# A minibinder against L-xylulose reductase

The target was L-xylulose reductase.

Target sequence: MCSRIFNVNVKAVVNVTQTVIEDLLRRNSPGSIVNISSQASKAALSNHSLYCATKSAIDGFTRVIALDYGKKNIRINCVNPTVVMTDLGRQIWSDPAVKLPMLDKIPLKRFAEIDDVVDAVLFLLSDHAKMITGSCLPVDGGFLAC

Starting binder: MRYRAEFYEGRYDPDDPDDYFIALIIYDEDGDSPRYAYVVASANAEEREAIRLILQRVAERVLGR

Predicted structure:
């Protein structure tokens, strides 16, 4: 049970990324790949040991792929968001007893919005990030910096 | 320059009920330099919903919508 969740989350990223890379190599094409990880890759979250481990694995996988395929002009990066405020996320985090302790750990004192993550993804996909590969970009209001 | 976007959603391993991924593949139709944004499948529905919305918005921005 527990190892299944770990293998599935990591396995899916590995399989999809490898399929994309094989297609790029077949086309002799450069490319940019962005995986969505989480602040959980670098922060301990109580009672979430396997989830945190799977997100750390994505970050590690990203670094090796960047090393192995950089000479083919294939870039690969992660974004690592904090809580993202969808309609469901706003409901889940509406209770101040749950919300305020997490916000206290975030320097910007707010959770991420969908467009905050979208902007980071678009930047990493773009030619403005052509020297950025193998990195994990926090989109977390500074959560991981503390 | 024109772009095309393809969404993929489902199980990579059909025998694993917890295997679930969402991927967005963006192609430059006038060139051979595809750009990709995609997502690790998650065990909880909240994370999957957020990721789907993020990728849909990325596609909208790239396609000029």
């Amino acid at each position: 049970m527990c190892s299944r969740i770990f293998n599935v989350n990591v396995k899916a990223v590995v399989n999809v990324t490898q399929t994309v890379i094989e297609d790029l190599l077949r086309r002799n094409s450069p490319g940019s790949i962005v995986n969505i990880s989480s602040q959980a890759s670098k922060a301990a979250l109580s009672n979430h040991s396997l989830y945190c481990a799977t997100k750390s694995a994505i970050d590690g996988f990203t670094r090796v792929i960047a090393l192995d395929y950089g000479k083919k002009n294939i870039r690969i990066n992660c974004v690592n968001p904090t809580v993202v405020m969808t309609d469901l996320g706003r409901q889940i985090w509406s209770d101040p007893a749950v919300k305020l302790p997490m916000l206290d750990k975030i320097p910007l004192k707010r959770f991420a919005e969908i467009d905050d993550v979208v902007d980071a993804v678009l930047f990493l996909l773009s030619d403005h990030a052509k020297m950025i590969t193998g990195s994990c970009l926090p989109v977390d209001g500074g959560f991981l910096a503390c | 320059m024109r772009y095309r976007a393809e969404f993929y959603e489902g199980r990579y391993d059909p025998d694993d009920p917890d295997d679930y991924f969402i991927a967005l593949i963006i192609y430059d139709e006038d060139g051979d330099s595809p750009r990709y944004a995609y997502v690790v499948a998650s065990a909880n529905a909240e994370e999957r919903e957020a990721i789907r919305l993020i990728l849909q918005r990325v596609a909208e921005r790239v396609l000029g919508r």

Every structure and binding effect described here was predicted by computation, not measured.

## The binder's helix and its neighbours

Round 1 tried Arg35Val + Ala43Val + Glu47Asp on the parent, the best design so far. Arg35 had paired with target Asp127, loop residue Ala43 had grazed target Ile5, and helical Glu47 had engaged target Tyr51 and Lys55. Predicted affinity was essentially unchanged, so the parent stayed. The salt bridges to Asp127 and Lys55 disappeared, perhaps offset by Val43 meeting target Ile5 and Val8.

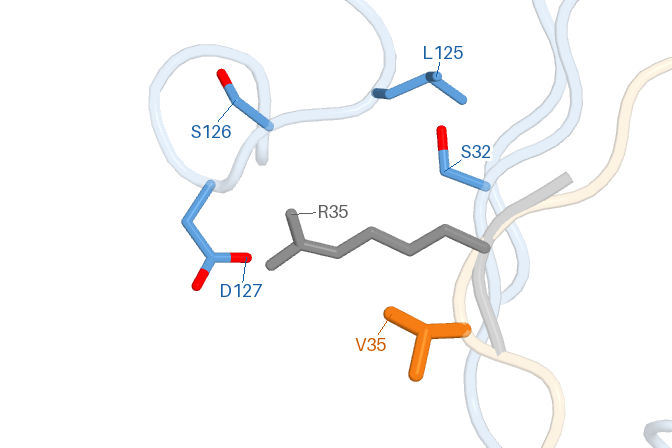
Arg35Val near target Ser32 and Asp127, with the old side chain gray, the new one orange and target residues blue. The close-ups each come from a single predicted structure, whose polar contacts are dashed; a bond that most other predictions lack is treated as absent in the text.

Round 2 made the single replacement Ala50Gln, where the helix had brushed target Thr86. The variant matched the parent in silico. Glutamine reached target Val84 and Thr86, but binder Ile54 lost target Val118, possibly an even trade.

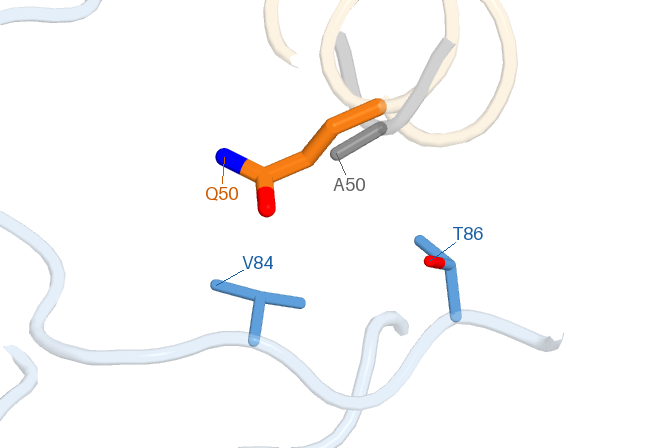
Ala50Gln beside target Val84 and Thr86.

In round 3, Asp13Ser + Glu46Phe + Glu49Ser changed a loop residue without steady contacts and two helix residues: Glu46 had rested against target Leu88 and Ile92, and Glu49 had skimmed Leu88. Predicted affinity held level. Phenylalanine merely kept the same partners, and neither serine found any.

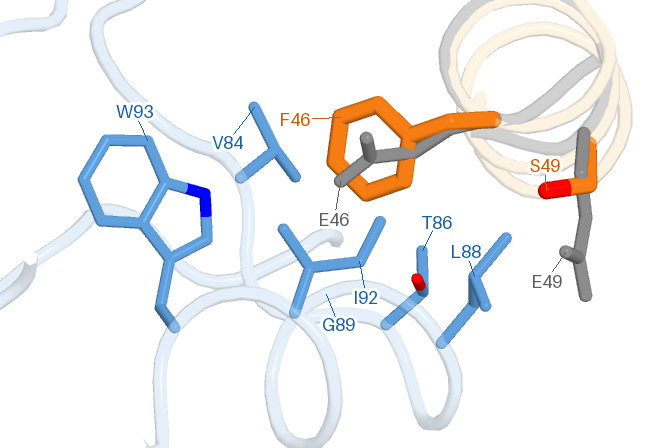
Glu46Phe + Glu49Ser near target Leu88 and Ile92.

## The sheet and its loops

Round 4 tested Phe21Tyr in strand 2, where the ring had leaned on target Val16. Binding was predicted to stay about the same. Tyrosine also touched target Ala12, but its hydroxyl gained no hydrogen bond.

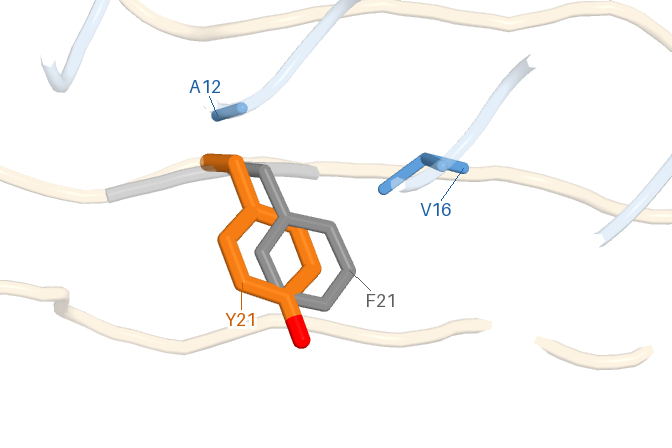
Phe21Tyr with target Ala12 and Val16.

Round 5 combined Tyr20Leu + Pro34Lys + Val40Arg. Pro34 had lain against target Leu24, while Tyr20 had just reached target Val8, and Val40 target Val13 and Ile36. The design performed like its parent in silico. Arg40 hydrogen-bonded to target Val8 and Asn9. Lys34 paired with target Asp23 but approached the like-charged Arg27, which may have cancelled the benefit.

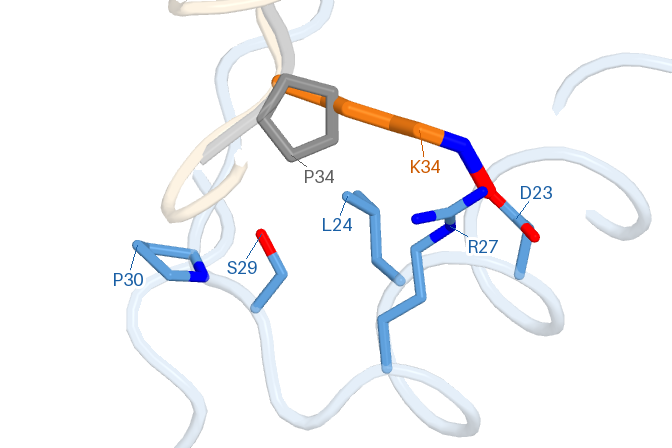
Pro34Lys among target Asp23, Leu24 and Arg27.

Round 6 introduced Phe21Trp + Glu47Arg + Leu53Phe. The old residues had contacted target Val16, Tyr51 and Lys55, and Thr86 and Ile114, respectively. Again, predicted affinity hardly moved. The larger rings largely retained their neighbours, while Arg47 switched to hydrogen bonds with target Ser38 and the Pro81 and Thr82 backbone, apparently a workable substitute.

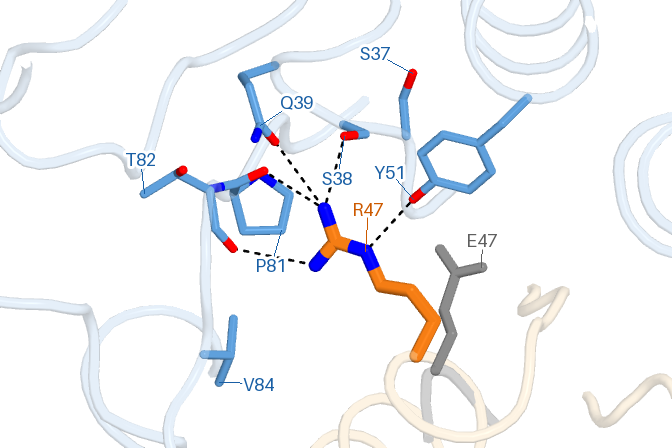
Glu47Arg near target Ser38, Tyr51, Pro81 and Thr82.

Round 7 brought Tyr38Trp + Glu46Leu + Val58Trp. Tyr38 in strand 3 had brushed target Val34, Glu46 had met target Leu88 and Ile92, and Val58 had sat against target Val118 and Val121. The variant was predicted to bind far more weakly and was dropped. No reliable complex emerged, so crowding by either tryptophan is only a guess.

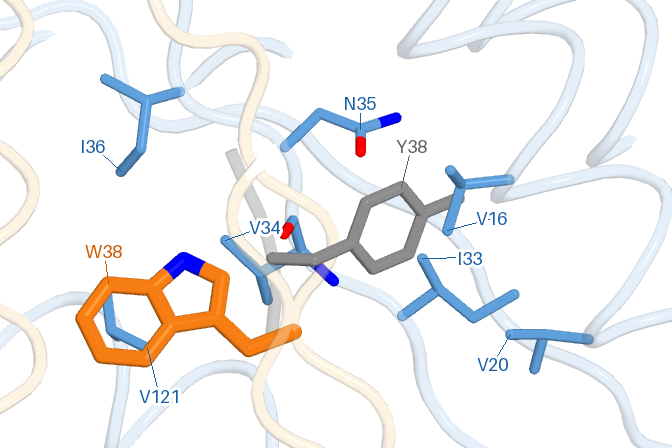
Tyr38Trp near target Ile33, Val34 and Ile36.

Round 8 tried Tyr27Asp + Asp32Trp + Glu49Trp, of whose original residues only Glu49 had touched the target, lightly, at Leu88. Predicted affinity was comparable to the parent's. Asp27 paired with target Arg27 and Trp49 met target Thr86, but these presumably peripheral contacts brought no net gain.

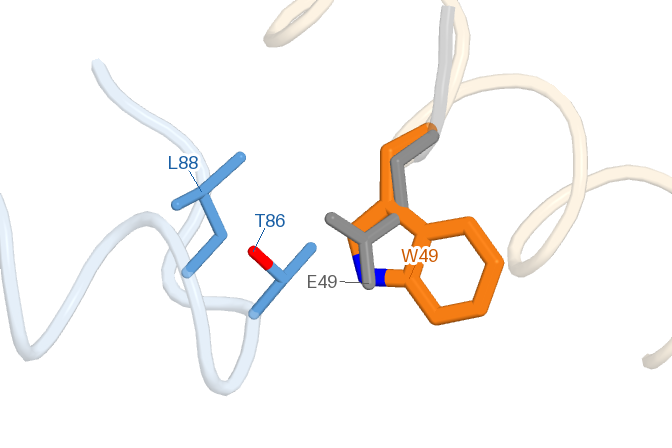
Glu49Trp beside target Thr86 and Leu88.

Round 9 altered the sheet with Phe21Ile + Tyr27Val + Val40Ile. Phe21 had contacted target Val16, Tyr27 nothing consistently, and Val40 the fringes of target Val13 and Ile36. Predicted affinity increased, making this the new parent. The binder shifted: Ile21 met target Ala12, Val13 and Val16, while Ile40 touched Val16 and made backbone hydrogen bonds with target Val34 and Ile36. Beta-branched residues favor strands and may have helped strand 3 pair with the target's, though no replacement was tested alone.

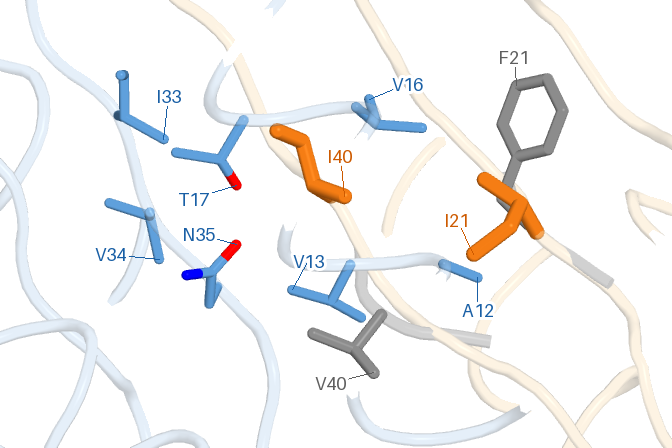
Val40Ile + Phe21Ile near target Val13, Val16 and Val34, with the old binder laid onto the new pose.

## Strand 3 and its surroundings

Round 10 applied Asp15Glu + Asp18Glu + Val39Thr. The loop aspartates had grazed target Arg4 (Asp15) and Val8 and Asn9 (Asp18), and Val39 had nestled against target Ile36 and Val121. This design underperformed in silico and was set aside. The pose moved, Thr39 kept Ile36 but not Val121, and binder Tyr38 lost its backbone bond to target Ser32. A hydroxyl may have suited this greasy spot poorly.

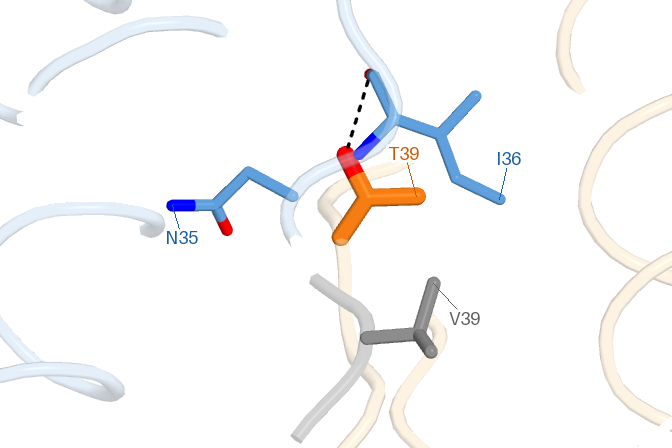
Val39Thr beside target Asn35 and Ile36, with the old binder laid onto the new pose.

Round 11 changed only Ala37Phe, whose methyl group had touched target Leu125. The result was expected to be a stronger binder and became the parent. The ring covered both Leu125 and target Ser32, probably burying surface that alanine had left open.

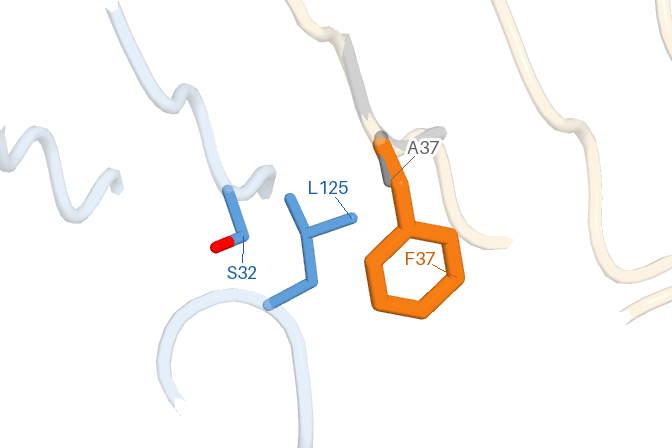
Ala37Phe with target Ser32 and Leu125.

Round 12 tested Tyr36Leu + Asn44Lys + Arg61Tyr. Tyr36 had lain along target Leu24, Arg27 and Ser29, hydrogen-bonding to Arg27, and Asn44 had skimmed target Tyr51. Helical Arg61 had formed salt bridges with target Asp115 and Asp119. Predicted affinity decreased, and the parent was retained. Leu36 gave up Arg27 and Ser29, and Tyr61 kept only target Leu122; either loss could have outweighed Lys44's closer contact with Tyr51.

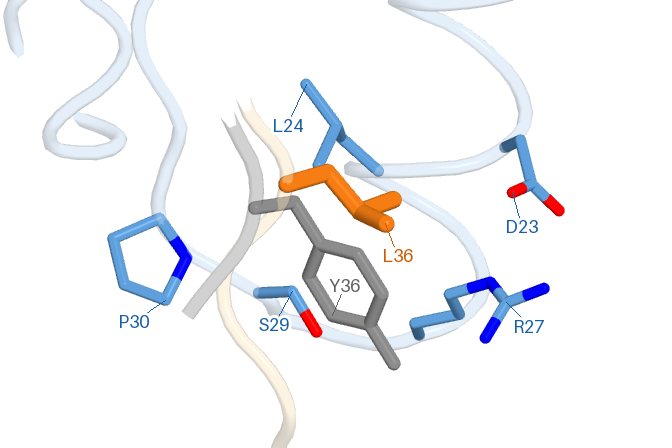
Tyr36Leu near target Leu24, Arg27 and Ser29.

Round 13 made the helix replacement Leu53Ile, where leucine had contacted target Thr86. Predicted affinity showed no real change. Isoleucine met target Ile114 instead, seemingly an equivalent exchange.

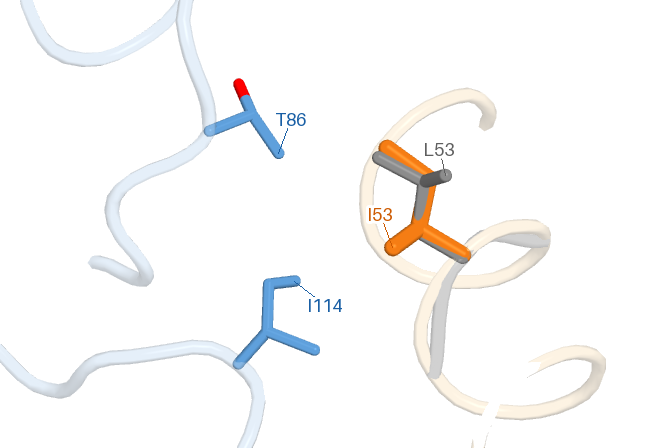
Leu53Ile with target Thr86 and Ile114.

Round 14 joined Ala5Val + Pro34Glu + Tyr36Arg. Ala5 had lacked a steady partner, Pro34 had grazed target Ser29, and Tyr36 had held target Leu24, Arg27 and Ser29. The variant was expected to bind about as well as the parent. Arg36 kept the backbone bond to target Ser32 but put positive charge beside Arg27, perhaps balanced by Glu34's new salt bridge to that same residue.

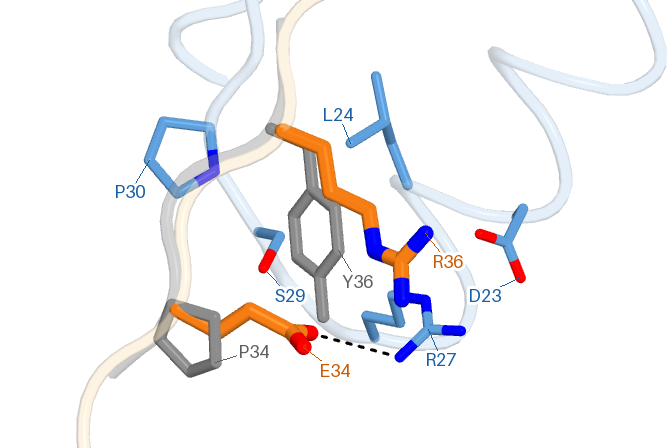
Tyr36Arg + Pro34Glu around target Leu24 and Arg27.

Round 15 tried Tyr38Asp + Ser42Tyr + Ala50Val. Tyr38 had covered target Val20, Leu24 and Ile33, Ser42 had touched target Asn9, and Ala50 had brushed target Thr86 and Ile114. Predicted affinity was much lower, so the design was discarded. Tyr42 and Val50 added contacts, but Asp38 kept only Val20 and its backbone bonds. Placing a charge against a hydrophobic patch was plausibly the main cost.

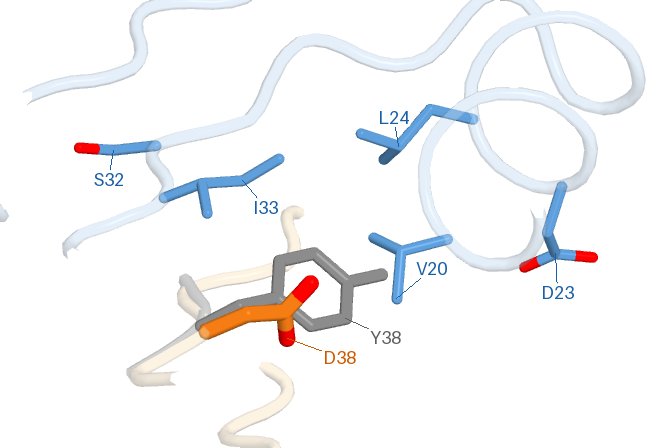
Tyr38Asp facing target Val20, Leu24 and Ile33.

## Where sheet and helix grip the target

Round 16 combined Tyr38Trp + Leu55Phe + Arg57Val. Tyr38 had occupied that same patch, Leu55 had just reached target Ile36, and Arg57 had paired with target Asp115 while touching Val118. The variant was predicted to bind more weakly and went no further. Trp38 lost target Leu24 and Val57 lost the salt bridge. Closer contacts from Phe55 to Ile36 and Val57 to target Ile114 apparently did not compensate.

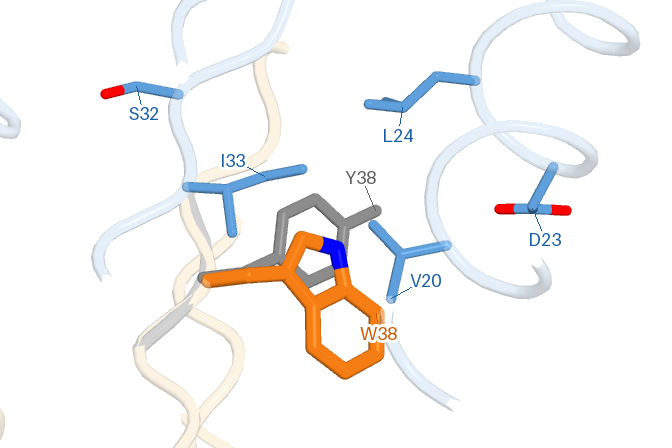
Tyr38Trp facing target Val20, Leu24 and Ile33.

Round 17 introduced Ile22Leu + Asp28Glu + Ala50Thr. The two strand 2 residues had made no lasting target contact, and Ala50 had brushed target Thr86 and Ile114. This design outperformed the parent in silico and replaced it. Only Thr50 of the three met the target, at Val84 and Thr86, while binder Asn44 and Glu47 settled against target Tyr51. Glutamine had reached the same pair without benefit, so those contacts alone do not explain the gain.

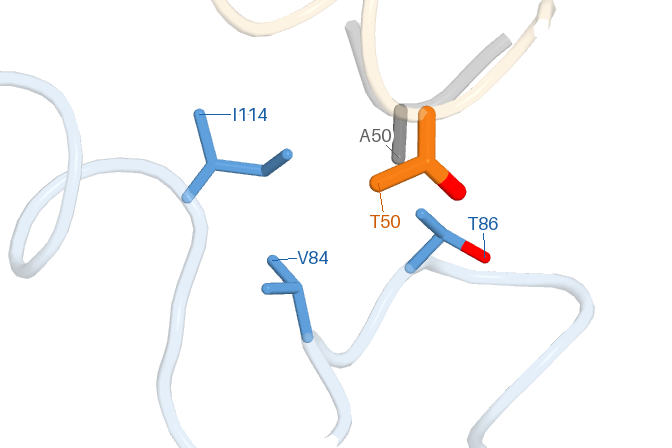
Ala50Thr near target Val84, Thr86 and Ile114.

Round 18 tested Tyr20Ile + Phe37Met + Leu55Phe. Phe37 had covered target Ser32 and Leu125, while Tyr20 and Leu55 had lightly touched target Val8 and Ile36, respectively. Predicted affinity decreased, leaving the parent in place. Met37 kept only Leu125, and the other two remained marginal. Losing the ring was a likely cause, given round 11, although Phe55 had also appeared in round 16.

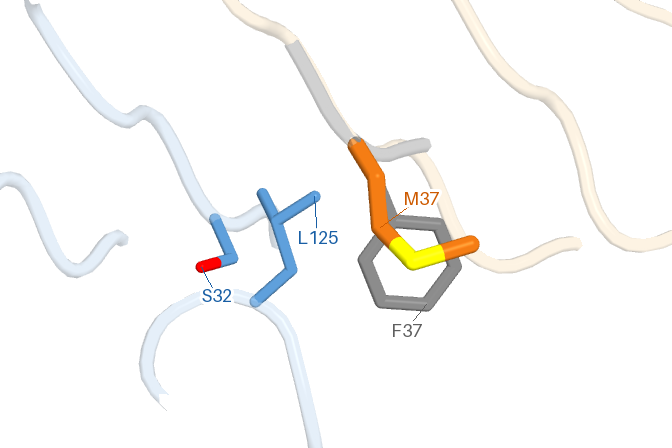
Phe37Met with target Ser32 and Leu125.

## The whole interface

The best design came from round 17 and carried Phe21Ile + Ile22Leu + Tyr27Val + Asp28Glu + Ala37Phe + Val40Ile + Ala50Thr. It was predicted to bind far more tightly than the starting binder, with a confidently modelled interface.

Final binder: MRYRAEFYEGRYDPDDPDDYILALIIVEEDGDSPRYFYVIASANAEERETIRLILQRVAERVLGR

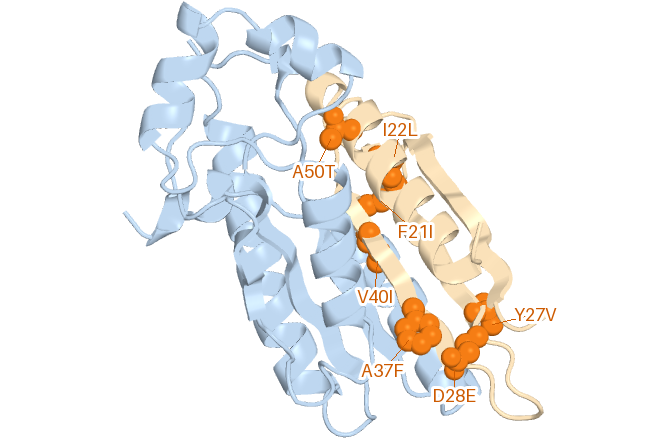
The final complex, with the target pale blue, the binder pale orange and side chains that differ from the start as orange spheres.

The predictions favor a binder whose strand 3 pairs, backbone to backbone, with target Ser32, Val34 and Ile36. Along that strand, they favor phenylalanine at 37 over target Leu125, tyrosine at 38 against target Val20, Leu24 and Ile33, and valine at 39 beside target Ile36 and Val121. Isoleucines at binder positions 21 and 40 suit the nonpolar surface around target Val16. Only Phe37 was shown to help by itself.

On the helix, the favored arrangement puts threonine at 50 near target Val84 and Thr86, aliphatic residues at 53, 54 and 58 against target Ile114, Val117, Val118 and Val121, and arginines at 57 and 61 facing target Asp115 and Asp119. Binder positions 34, 47, 49 and 53 tolerated variation.

Although the evidence came from combined replacements, the predictions argue against aspartate or tryptophan at binder position 38, threonine at 39, leucine at 36, methionine at 37, phenylalanine at 55, tryptophan at 58, and removing either of those helix arginines.